# Designing a minibinder for a DUF1320 family protein

How does a small helical protein grip a surface that is mostly polar? This site on a DUF1320 family protein from Ignavibacteria combines an acidic loop, nearby basic side chains and a few hydrophobic ones. Polar groups must give up water to enter an interface, so a binder has to repay them with well-placed partners.

Target sequence: MSYSTIETLKNKIDVRLLIQYVNDENDLEEDVDLEDLSDARTARINQACEEVADEINNYLRGRYKLPVTSSNSTLQTISDDRTIYRLKMRRFRDNISESEQKIFDNTTRQLQAIQRGEIVLDIEKVTSDQNSQGQIFTNKKSKGRFATLLDDYE

Starting binder, 74 residues: ETLKEKLEKQLKKIEKAERVFKKEFPGKDIDYLLEYFESGDGSLSNDPVAINLYFNVKQYNELLEEYIEELKQQ

Predicted structure:
Amino acid sequence: MSYSTIETLKNKIDVRLLIQYVNDENDLEEDVDLEDLSDARTARINQACEEVADEINNYLRGRYKLPVTSSNSTLQTISDDRTIYRLKMRRFRDNISESEQKIFDNTTRQLQAIQRGEIVLDIEKVTSDQNSQGQIFTNKKSKGRFATLLDDYE
Amino acid sequence: ETLKEKLEKQLKKIEKAERVFKKEFPGKDIDYLLEYFESGDGSLSNDPVAINLYFNVKQYNELLEEYIEELKQQ
């Protein structure tokens, strides 16, 4: 599952420009259908979305239940920005502007803040049952000695 | 398909892409486009028509290098 779709990306960037980021064959802009899942350009976009989702999930792991099943606009915006940057870097590495780099860097700072708990997302969190790993103690050893003491008092 | 045939096809793609480019940017040519993209700044590097022409010219140059190498081996 990814946090971006071709539709969310089209809301952030001119679709003709998005096509050029993935137009490795240098086809003329005559007939492009990004809904065609067999099209290599569509496949490149979808692959980038999945790779970015994997990166985002690594920052969420441990605080939030994965996979994330509810929509969250913060995650979608971060994913859209990182996906567009990733796609541009594939073909236009020398043409990344200062502003584009700053947008990407800001998403990394946001993800780090989420990982540290400084930004809290309104999505399902890991439960207190999962927090019990900090309470995993040698109850078997203690219980054995404690149980023996209790038997003596009976 | 031979490298010569690929070069011929690529020139036709460039001709089509350049006609669209010149319609949007009258008075500008491929030399202007190449110089502009090497600078890394400006509106042309974010214009899909300019980008399409630029990369088709790059592809032609790559094919041409391959063809020259083929001729050297004859």
């Amino acid at each position: 599952m990814s946090y971006s779709t071709i539709e969310t990306l089209k809301n952030k960037i001119d679709v003709r420009l998005l096509i050029q980021y993935v137009n490795d064959e240098n086809d003329l802009e005559e007939d492009v259908d990004l809904e065609d899942l067999s099209d290599a350009r569509t496949a490149r976009i979808n692959q980038a979305c999945e790779e970015v989702a994997d990166e985002i999930n690594n920052y969420l792991r441990g605080r939030y239940k994965l996979p994330v099943t509810s929509s969250n606009s913060t995650l979608q915006t971060i994913s859209d920005d990182r996906t567009i940057y990733r796609l541009k870097m594939r073909r236009f590495r020398d043409n990344i502007s200062e502003s584009e780099q700053k947008i990407f860097d800001n998403t990394t700072r946001q993800l780090q803040a989420i990982q540290r708990g400084e930004i809290v997302l309104d999505i399902e969190k890991v439960t207190s049952d999962q927090n019990s790993q900090g309470q995993i103690f040698t109850n078997k050893k203690s219980k054995g000695r404690f149980a023996t003491l209790l038997d003596d008092y009976e | 398909e031979t490298l010569k045939e690929k070069l011929e096809k690529q020139l036709k793609k460039i001709e089509k892409a350049e006609r669209v480019f010149k319609k949007e940017f009258p008075g500008k040519d491929i030399d202007y486009l190449l110089e502009y993209f090497e600078s890394g700044d400006g509106s042309l590097s974010n214009d899909p028509v300019a980008i399409n022409l630029y990369f088709n010219v790059k592809q032609y140059n790559e094919l041409l290098e391959e063809y020259i190498e083929e001729l050297k081996q004859q």

All structures here are computed, and each effect on binding is a judgement drawn from a modelled interface, not a measurement. Every variant is built on the best design so far and compared with it, and mutations always refer to the binder.

## The acidic loop and its surroundings

Binder Asn52, in helix 3, hydrogen-bonds to the backbone of target Asp27. What does N52D do?

Result: It is predicted to diminish binding greatly, and no reliable bound structure emerges. Aspartate has the shape of asparagine but cannot donate a hydrogen bond, and it brings negative charge to an acidic loop. Either could account for the loss.

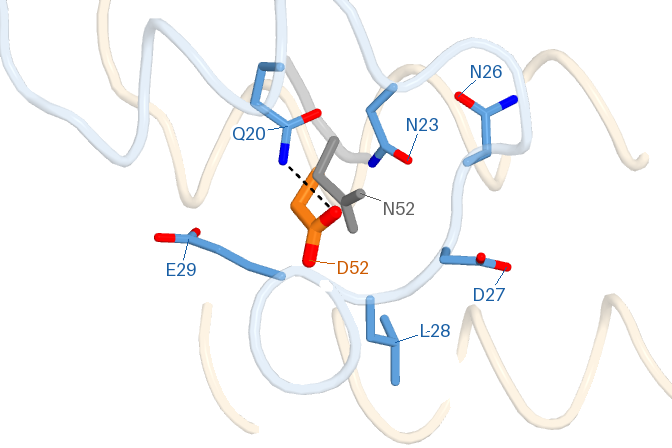
N52D near target Asn26, Asp27 and Leu28, with the old side chain gray, the new one orange and target residues blue. In every panel, a dashed line is a polar contact in that particular model; some don't hold up in repeat predictions, and the text doesn't count them.

Binder Ala17, in helix 1, only grazes target Leu28. How does A17H fare?

Result: The variant is a poorer predicted binder. His17 hydrogen-bonds to the backbone of target Asn26 and rests against Asp27 and Leu28. These added contacts do not explain the decline, a reminder that touching more of the target is no guarantee of improvement.

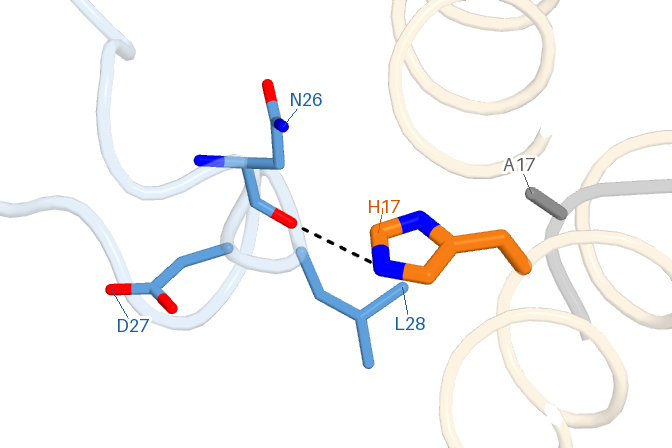
A17H beside target Asn26, Asp27 and Leu28.

Binder Phe37, in helix 2, brushes target Asn95, while Pro48, in helix 3, lies against target Arg16. What follows from F37L + P48K?

Result: The pair is computed to be highly unfavorable, leaving the binder's placement uncertain. Lysine might repel the target's arginine, or losing the phenylalanine might disturb the binder's own packing. The two effects cannot be separated here.

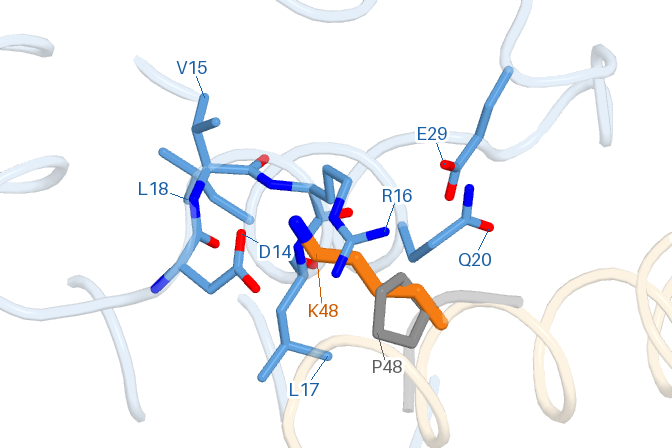
P48K overlaid on the earlier design's pose, near target Arg16, Gln20 and Glu29.

In binder helix 1, Lys13 hydrogen-bonds to the backbone of target Asn26, and Lys16 leans on target Leu28. What about K13E + K16F?

Result: Predicted binding falls sharply, with no dependable complex. Together the mutations remove two positive charges and add a negative one beside the acidic loop. That is a plausible cause, though neither mutation is tested alone.

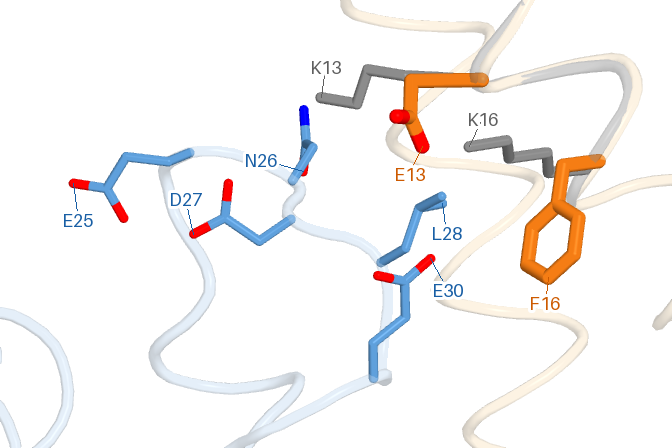
K13E + K16F overlaid on the earlier design's pose, beside target Glu25 through Leu28 and Glu30.

Binder Ala17 skims target Leu28, and Asn52 bonds to the backbone of target Asp27. How do their mutations behave together, as A17H + N52D?

Result: This is a far poorer predicted binder, again without a well-defined bound position. It resembles N52D alone, so the histidine evidently does not compensate for the aspartate.

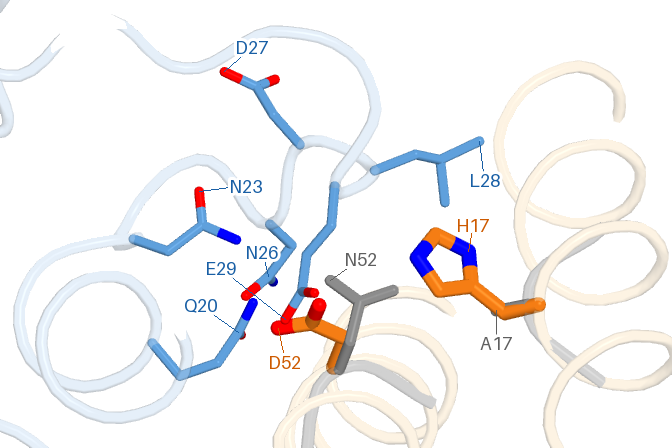
A17H + N52D overlaid on the earlier design's pose, near target Asn26, Asp27 and Leu28.

## Around target Arg16 and Asn95

Binder Pro48 sits against target Arg16 near the start of helix 3. What is the effect of P48L?

Result: The mutation is predicted to diminish binding severely. Leu48 reaches both Arg16 and Gln20 of the target, but the binder shifts and its Lys13 loses the bond to the target's Asn26 backbone. Proline's compact, rigid ring may set a docking position that a longer side chain upsets.

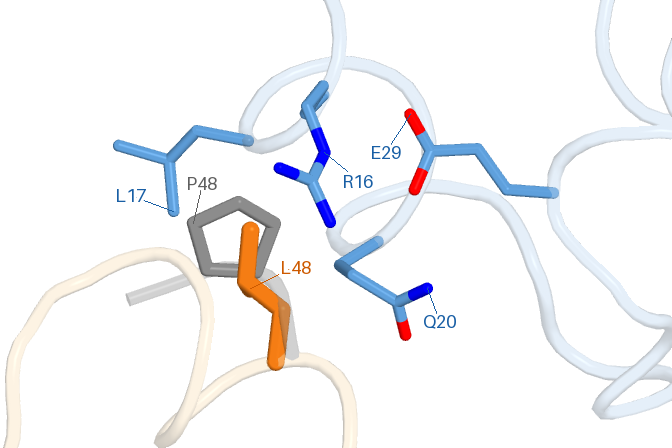
P48L among target Arg16, Leu17, Gln20 and Glu29.

Binder Ser45, in the loop before helix 3, makes only a glancing contact with target Asn95. How does S45Q compare?

Result: It is predicted to boost binding, and the variant becomes the best design so far. Gln45 settles against target Asn95. Its extra length probably closes a gap, while its amide remains suited to a polar, partly wet surface.

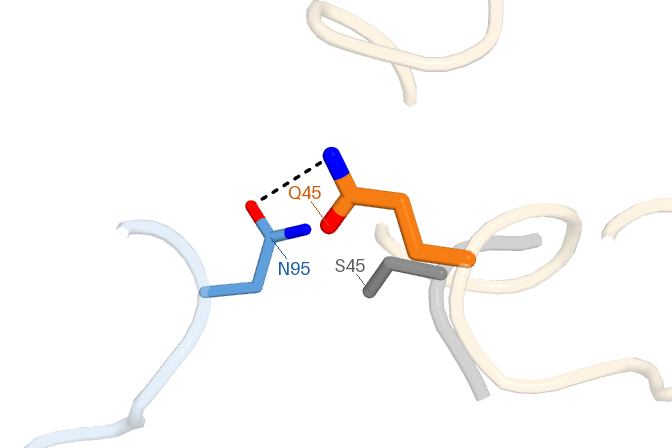
S45Q next to target Asn95.

With Gln45 in place, binder Pro48 still rests on target Arg16. What does P48I do?

Result: The change is computed to be strongly unfavorable. Ile48 touches target Arg16, Gln20 and Glu29, and the binder moves. Its Lys13 trades the Asn26 backbone bond for a salt bridge with target Asp27, while its Val20 and Leu44 pick up target Leu28 and Arg16, respectively. Meanwhile binder Ile51 leaves target Gln20 and Phe92. The new contacts apparently do not repay the ones lost.

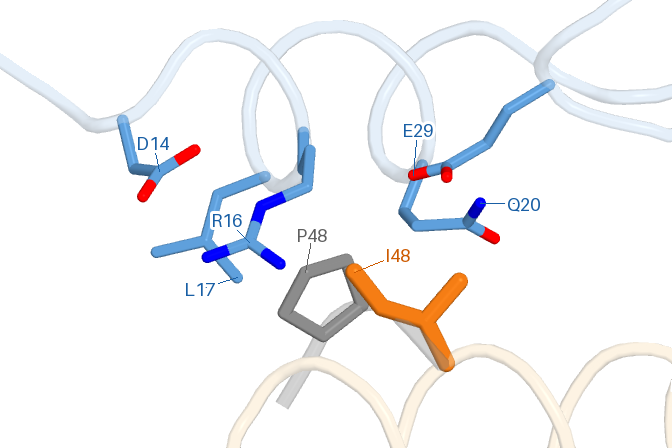
P48I among target Arg16, Gln20 and Glu29.

Target Arg16, the partner of binder Pro48, has the acidic Glu29 nearby. What happens with P48R?

Result: The variant is a poorer predicted binder, though the drop is smaller than with isoleucine. Arg48 lies against target Arg16 and Gln20 and forms a salt bridge with Glu29, which may partly offset the like charge of Arg16. The binder shifts again, losing the same Lys13 and Ile51 contacts. All three single mutations at position 48 displace it, suggesting that fit matters more here than charge.

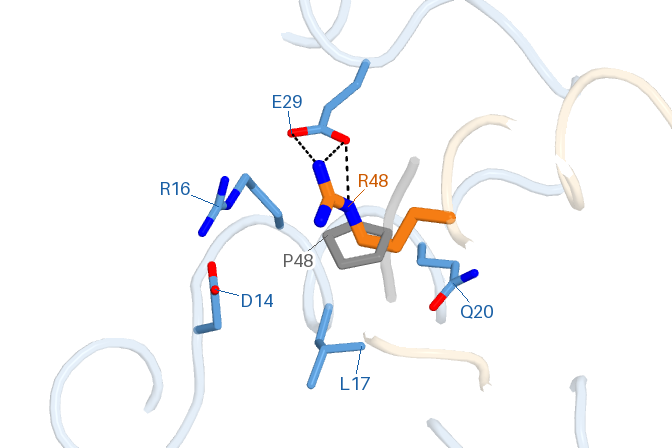
P48R among target Arg16, Gln20 and Glu29.

Next along helix 3, binder Val49 hardly reaches target Arg16. How does V49D fare?

Result: Predicted binding is essentially unchanged, and valine is kept. Asp49 forms a salt bridge with target Arg16 but also comes close to target Glu29. Attraction and repulsion may roughly cancel.

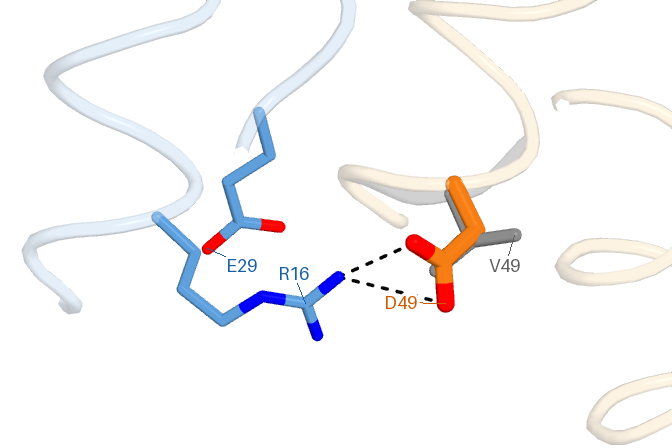
V49D with target Arg16 and Glu29.

## Helix 3 against target Asn26 and Phe92

Binder Ile51 nestles against target Gln20 and Phe92, and Gln59, further along helix 3, hydrogen-bonds to target Asn26. What comes of I51V + Q59T?

Result: The pair is predicted to diminish binding. Both shorter residues keep their partners. Binder Asn52 gains a bond to target Gln20, and binder Lys13 switches from the target's Asn26 backbone to a salt bridge with Asp27. Looser packing or the lower helix propensity of both new residues could contribute, but neither mutation can be singled out.

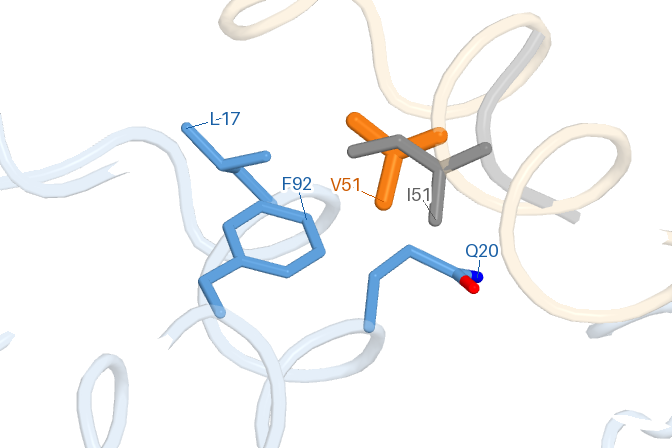
I51V beside target Leu17, Gln20 and Phe92.

Binder Asn52 bonds to the backbone of target Asp27. Binder Phe55 lies on target Phe92 and uses its own backbone to bond to target Asn26. What about N52Y + F55W?

Result: This is a much poorer predicted binder, for which no trustworthy complex is found. Two enlarged side chains on neighboring helical turns may crowd the target's loop, although the pair does not reveal what tryptophan would do alone.

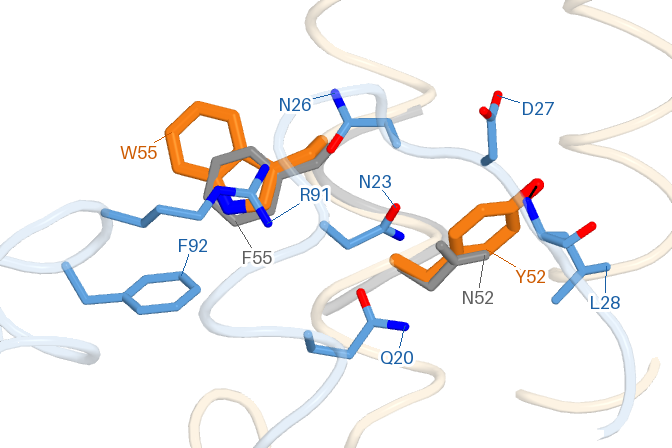
N52Y + F55W near target Asn26, Asp27, Arg91 and Phe92.

Binder Gln59 offers its amide to target Asn26 in a hydrogen bond. What does Q59K do?

Result: It is computed to be unfavorable. Lys59 only grazes target Asn26, although binder Lys13 gains a salt bridge with target Asp27. The lost hydrogen bond is the likely cost, and extra positive charge near the acidic loop does not seem to replace it.

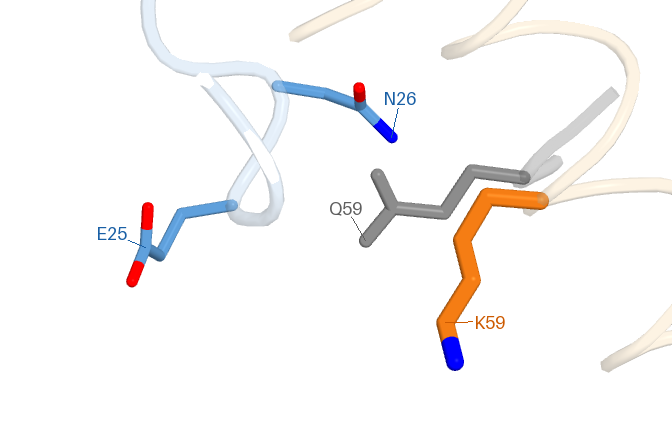
Q59K beside target Glu25 and Asn26.

Binder Ser39, in a loop, has no lasting contact with the target, whereas Phe55 engages target Phe92 and Asn26. How does S39A + F55Y compare?

Result: The variant is a better predicted binder and becomes the best design so far. Ala39 has no steady partner either, and Tyr55 keeps both the packing and the backbone hydrogen bond. A hydroxyl may suit the polar surroundings, or alanine may help the binder's fold. The contacts do not explain the gain, and neither mutation can take sole credit.

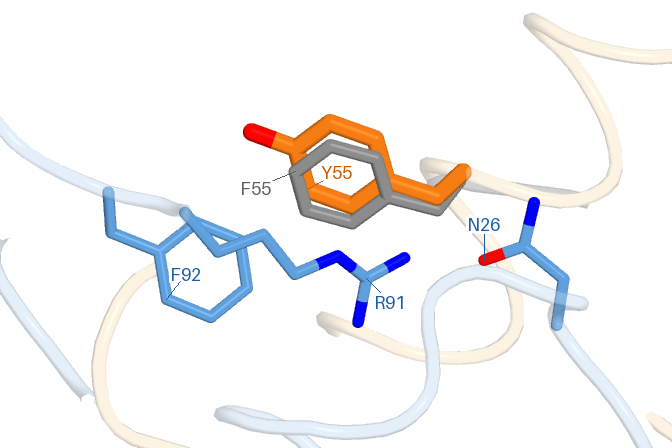
F55Y beside target Asn26, Arg91 and Phe92.

## The target's Asp27 backbone and the Asn95 edge

The binder now carries Ala39, Gln45 and Tyr55, and its Asn52 still bonds to the backbone of target Asp27. What does N52D do in this setting?

Result: Once more it is predicted to diminish binding drastically, and the binder finds no convincing position. The same response in two backgrounds suggests a local problem with putting a carboxylate against this loop.

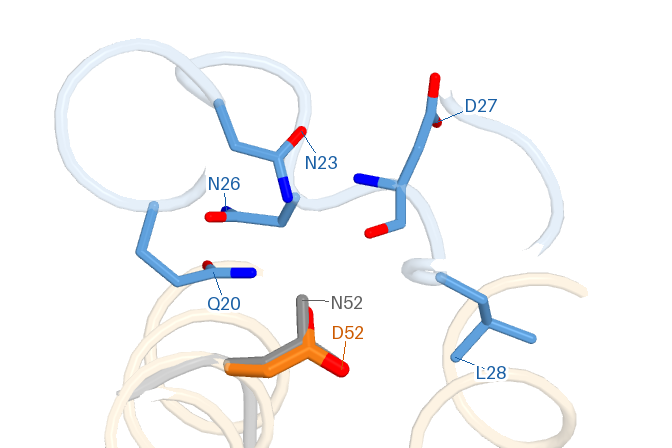
N52D overlaid on the earlier design's pose, near target Gln20, Asn26 and Asp27.

What happens if binder Asn52, with its bond to the target's Asp27 backbone, undergoes N52Y alone?

Result: The mutation is computed to be very unfavorable. Tyr52 rests on target Leu28 in place of the original bond. Elsewhere, binder Lys13 loses a bond to the target's Glu25 backbone, Lys16 leaves target Leu28, and the Tyr55 backbone lets go of target Asn26. The ring seems to disrupt the whole grip on the loop, so it could by itself account for the earlier N52Y + F55W outcome.

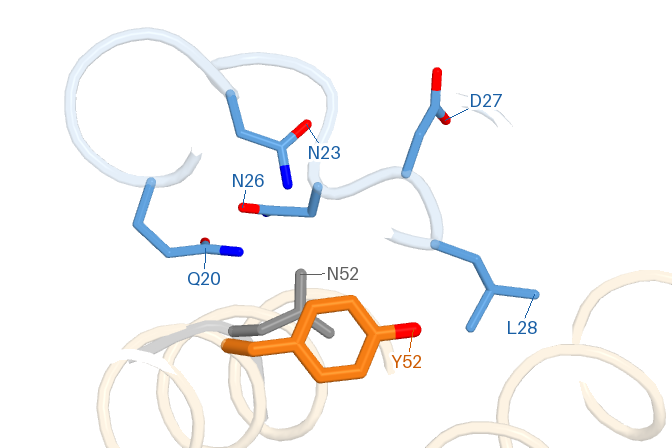
N52Y near target Asn26, Asp27 and Leu28.

Binder Gln45 lies against target Asn95 from its loop. What is the effect of Q45Y?

Result: The variant is a poorer predicted binder. Tyr45 touches the same target residue, so the contacts give no clear reason. Perhaps a flexible amide fits this polar edge better than either a rigid ring or a short serine.

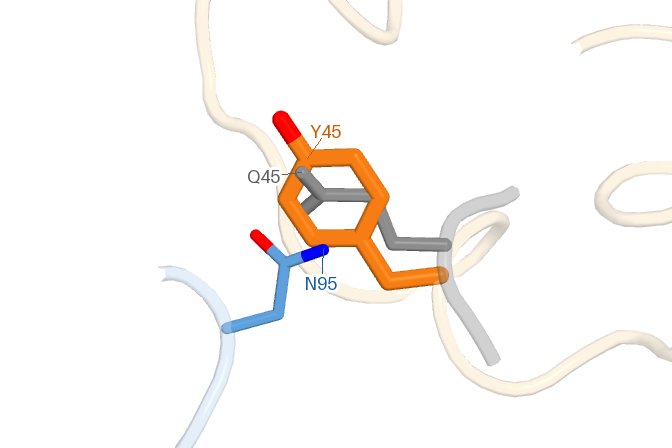
Q45Y next to target Asn95.

Binder Lys16 leans on target Leu28, and Asn52 bonds to the backbone of target Asp27. What follows from K16I + N52K?

Result: Predicted binding drops steeply, and no bound arrangement is credible. Lysine complements the loop's charge but may be too long to reproduce asparagine's bond, while isoleucine removes a positive charge from helix 1. Either or both could be responsible.

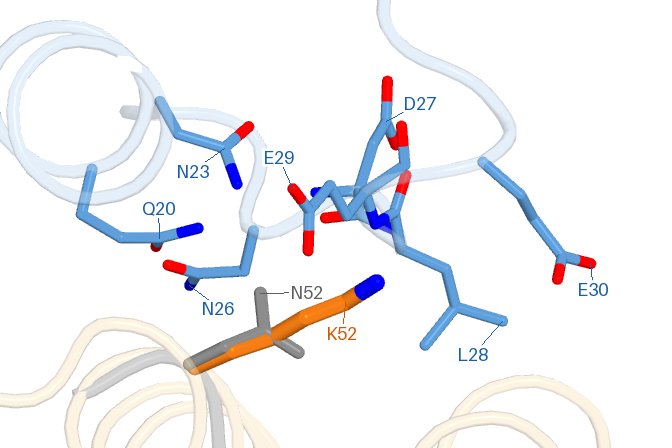
N52K overlaid on the earlier design's pose, near target Asp27, Leu28 and Glu29.

## What this target wants

The best design overall carries S39A + S45Q + F55Y. It is a far better predicted binder than the start, and its interface is modelled with confidence.

Final sequence: ETLKEKLEKQLKKIEKAERVFKKEFPGKDIDYLLEYFEAGDGSLQNDPVAINLYYNVKQYNELLEEYIEELKQQ

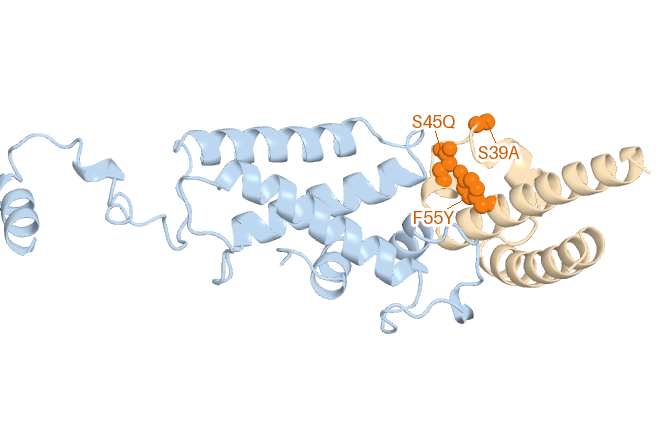
The final complex, with the target pale blue, the binder pale orange and side chains that differ from the start as orange spheres.

The predictions favor a binder that holds the target's acidic loop through well-placed hydrogen bonds, many of them to its backbone. Binder Asn52 bonds to target Asp27, and its small, neutral amide appears especially hard to replace. Binder Tyr55, Asn56 and Gln59 converge on target Asn26. From helix 1, Lys13 reaches the backbone of target Glu25 and Asn26, and Lys16 covers target Leu28.

Beside this network, the predictions favor compact Pro48 against target Arg16, which also pairs with binder Glu24. Hydrophobic Ile51 and an aromatic ring at position 55 cover target Phe92, with tyrosine favored in combination with Ala39. At the edge, amides serve well: binder Gln45 rests on target Asn95, and Asn46 bonds to target Lys88 and Asn95.

The changes to avoid, by these predictions, are an acid or a bulky ring at binder position 52, longer side chains at 48, histidine at 17, tyrosine at 45 and lysine at 59. Keeping both helix 1 lysines is also the safer course. An added salt bridge or a wider contact is of little use if it displaces the binder from the loop it already holds.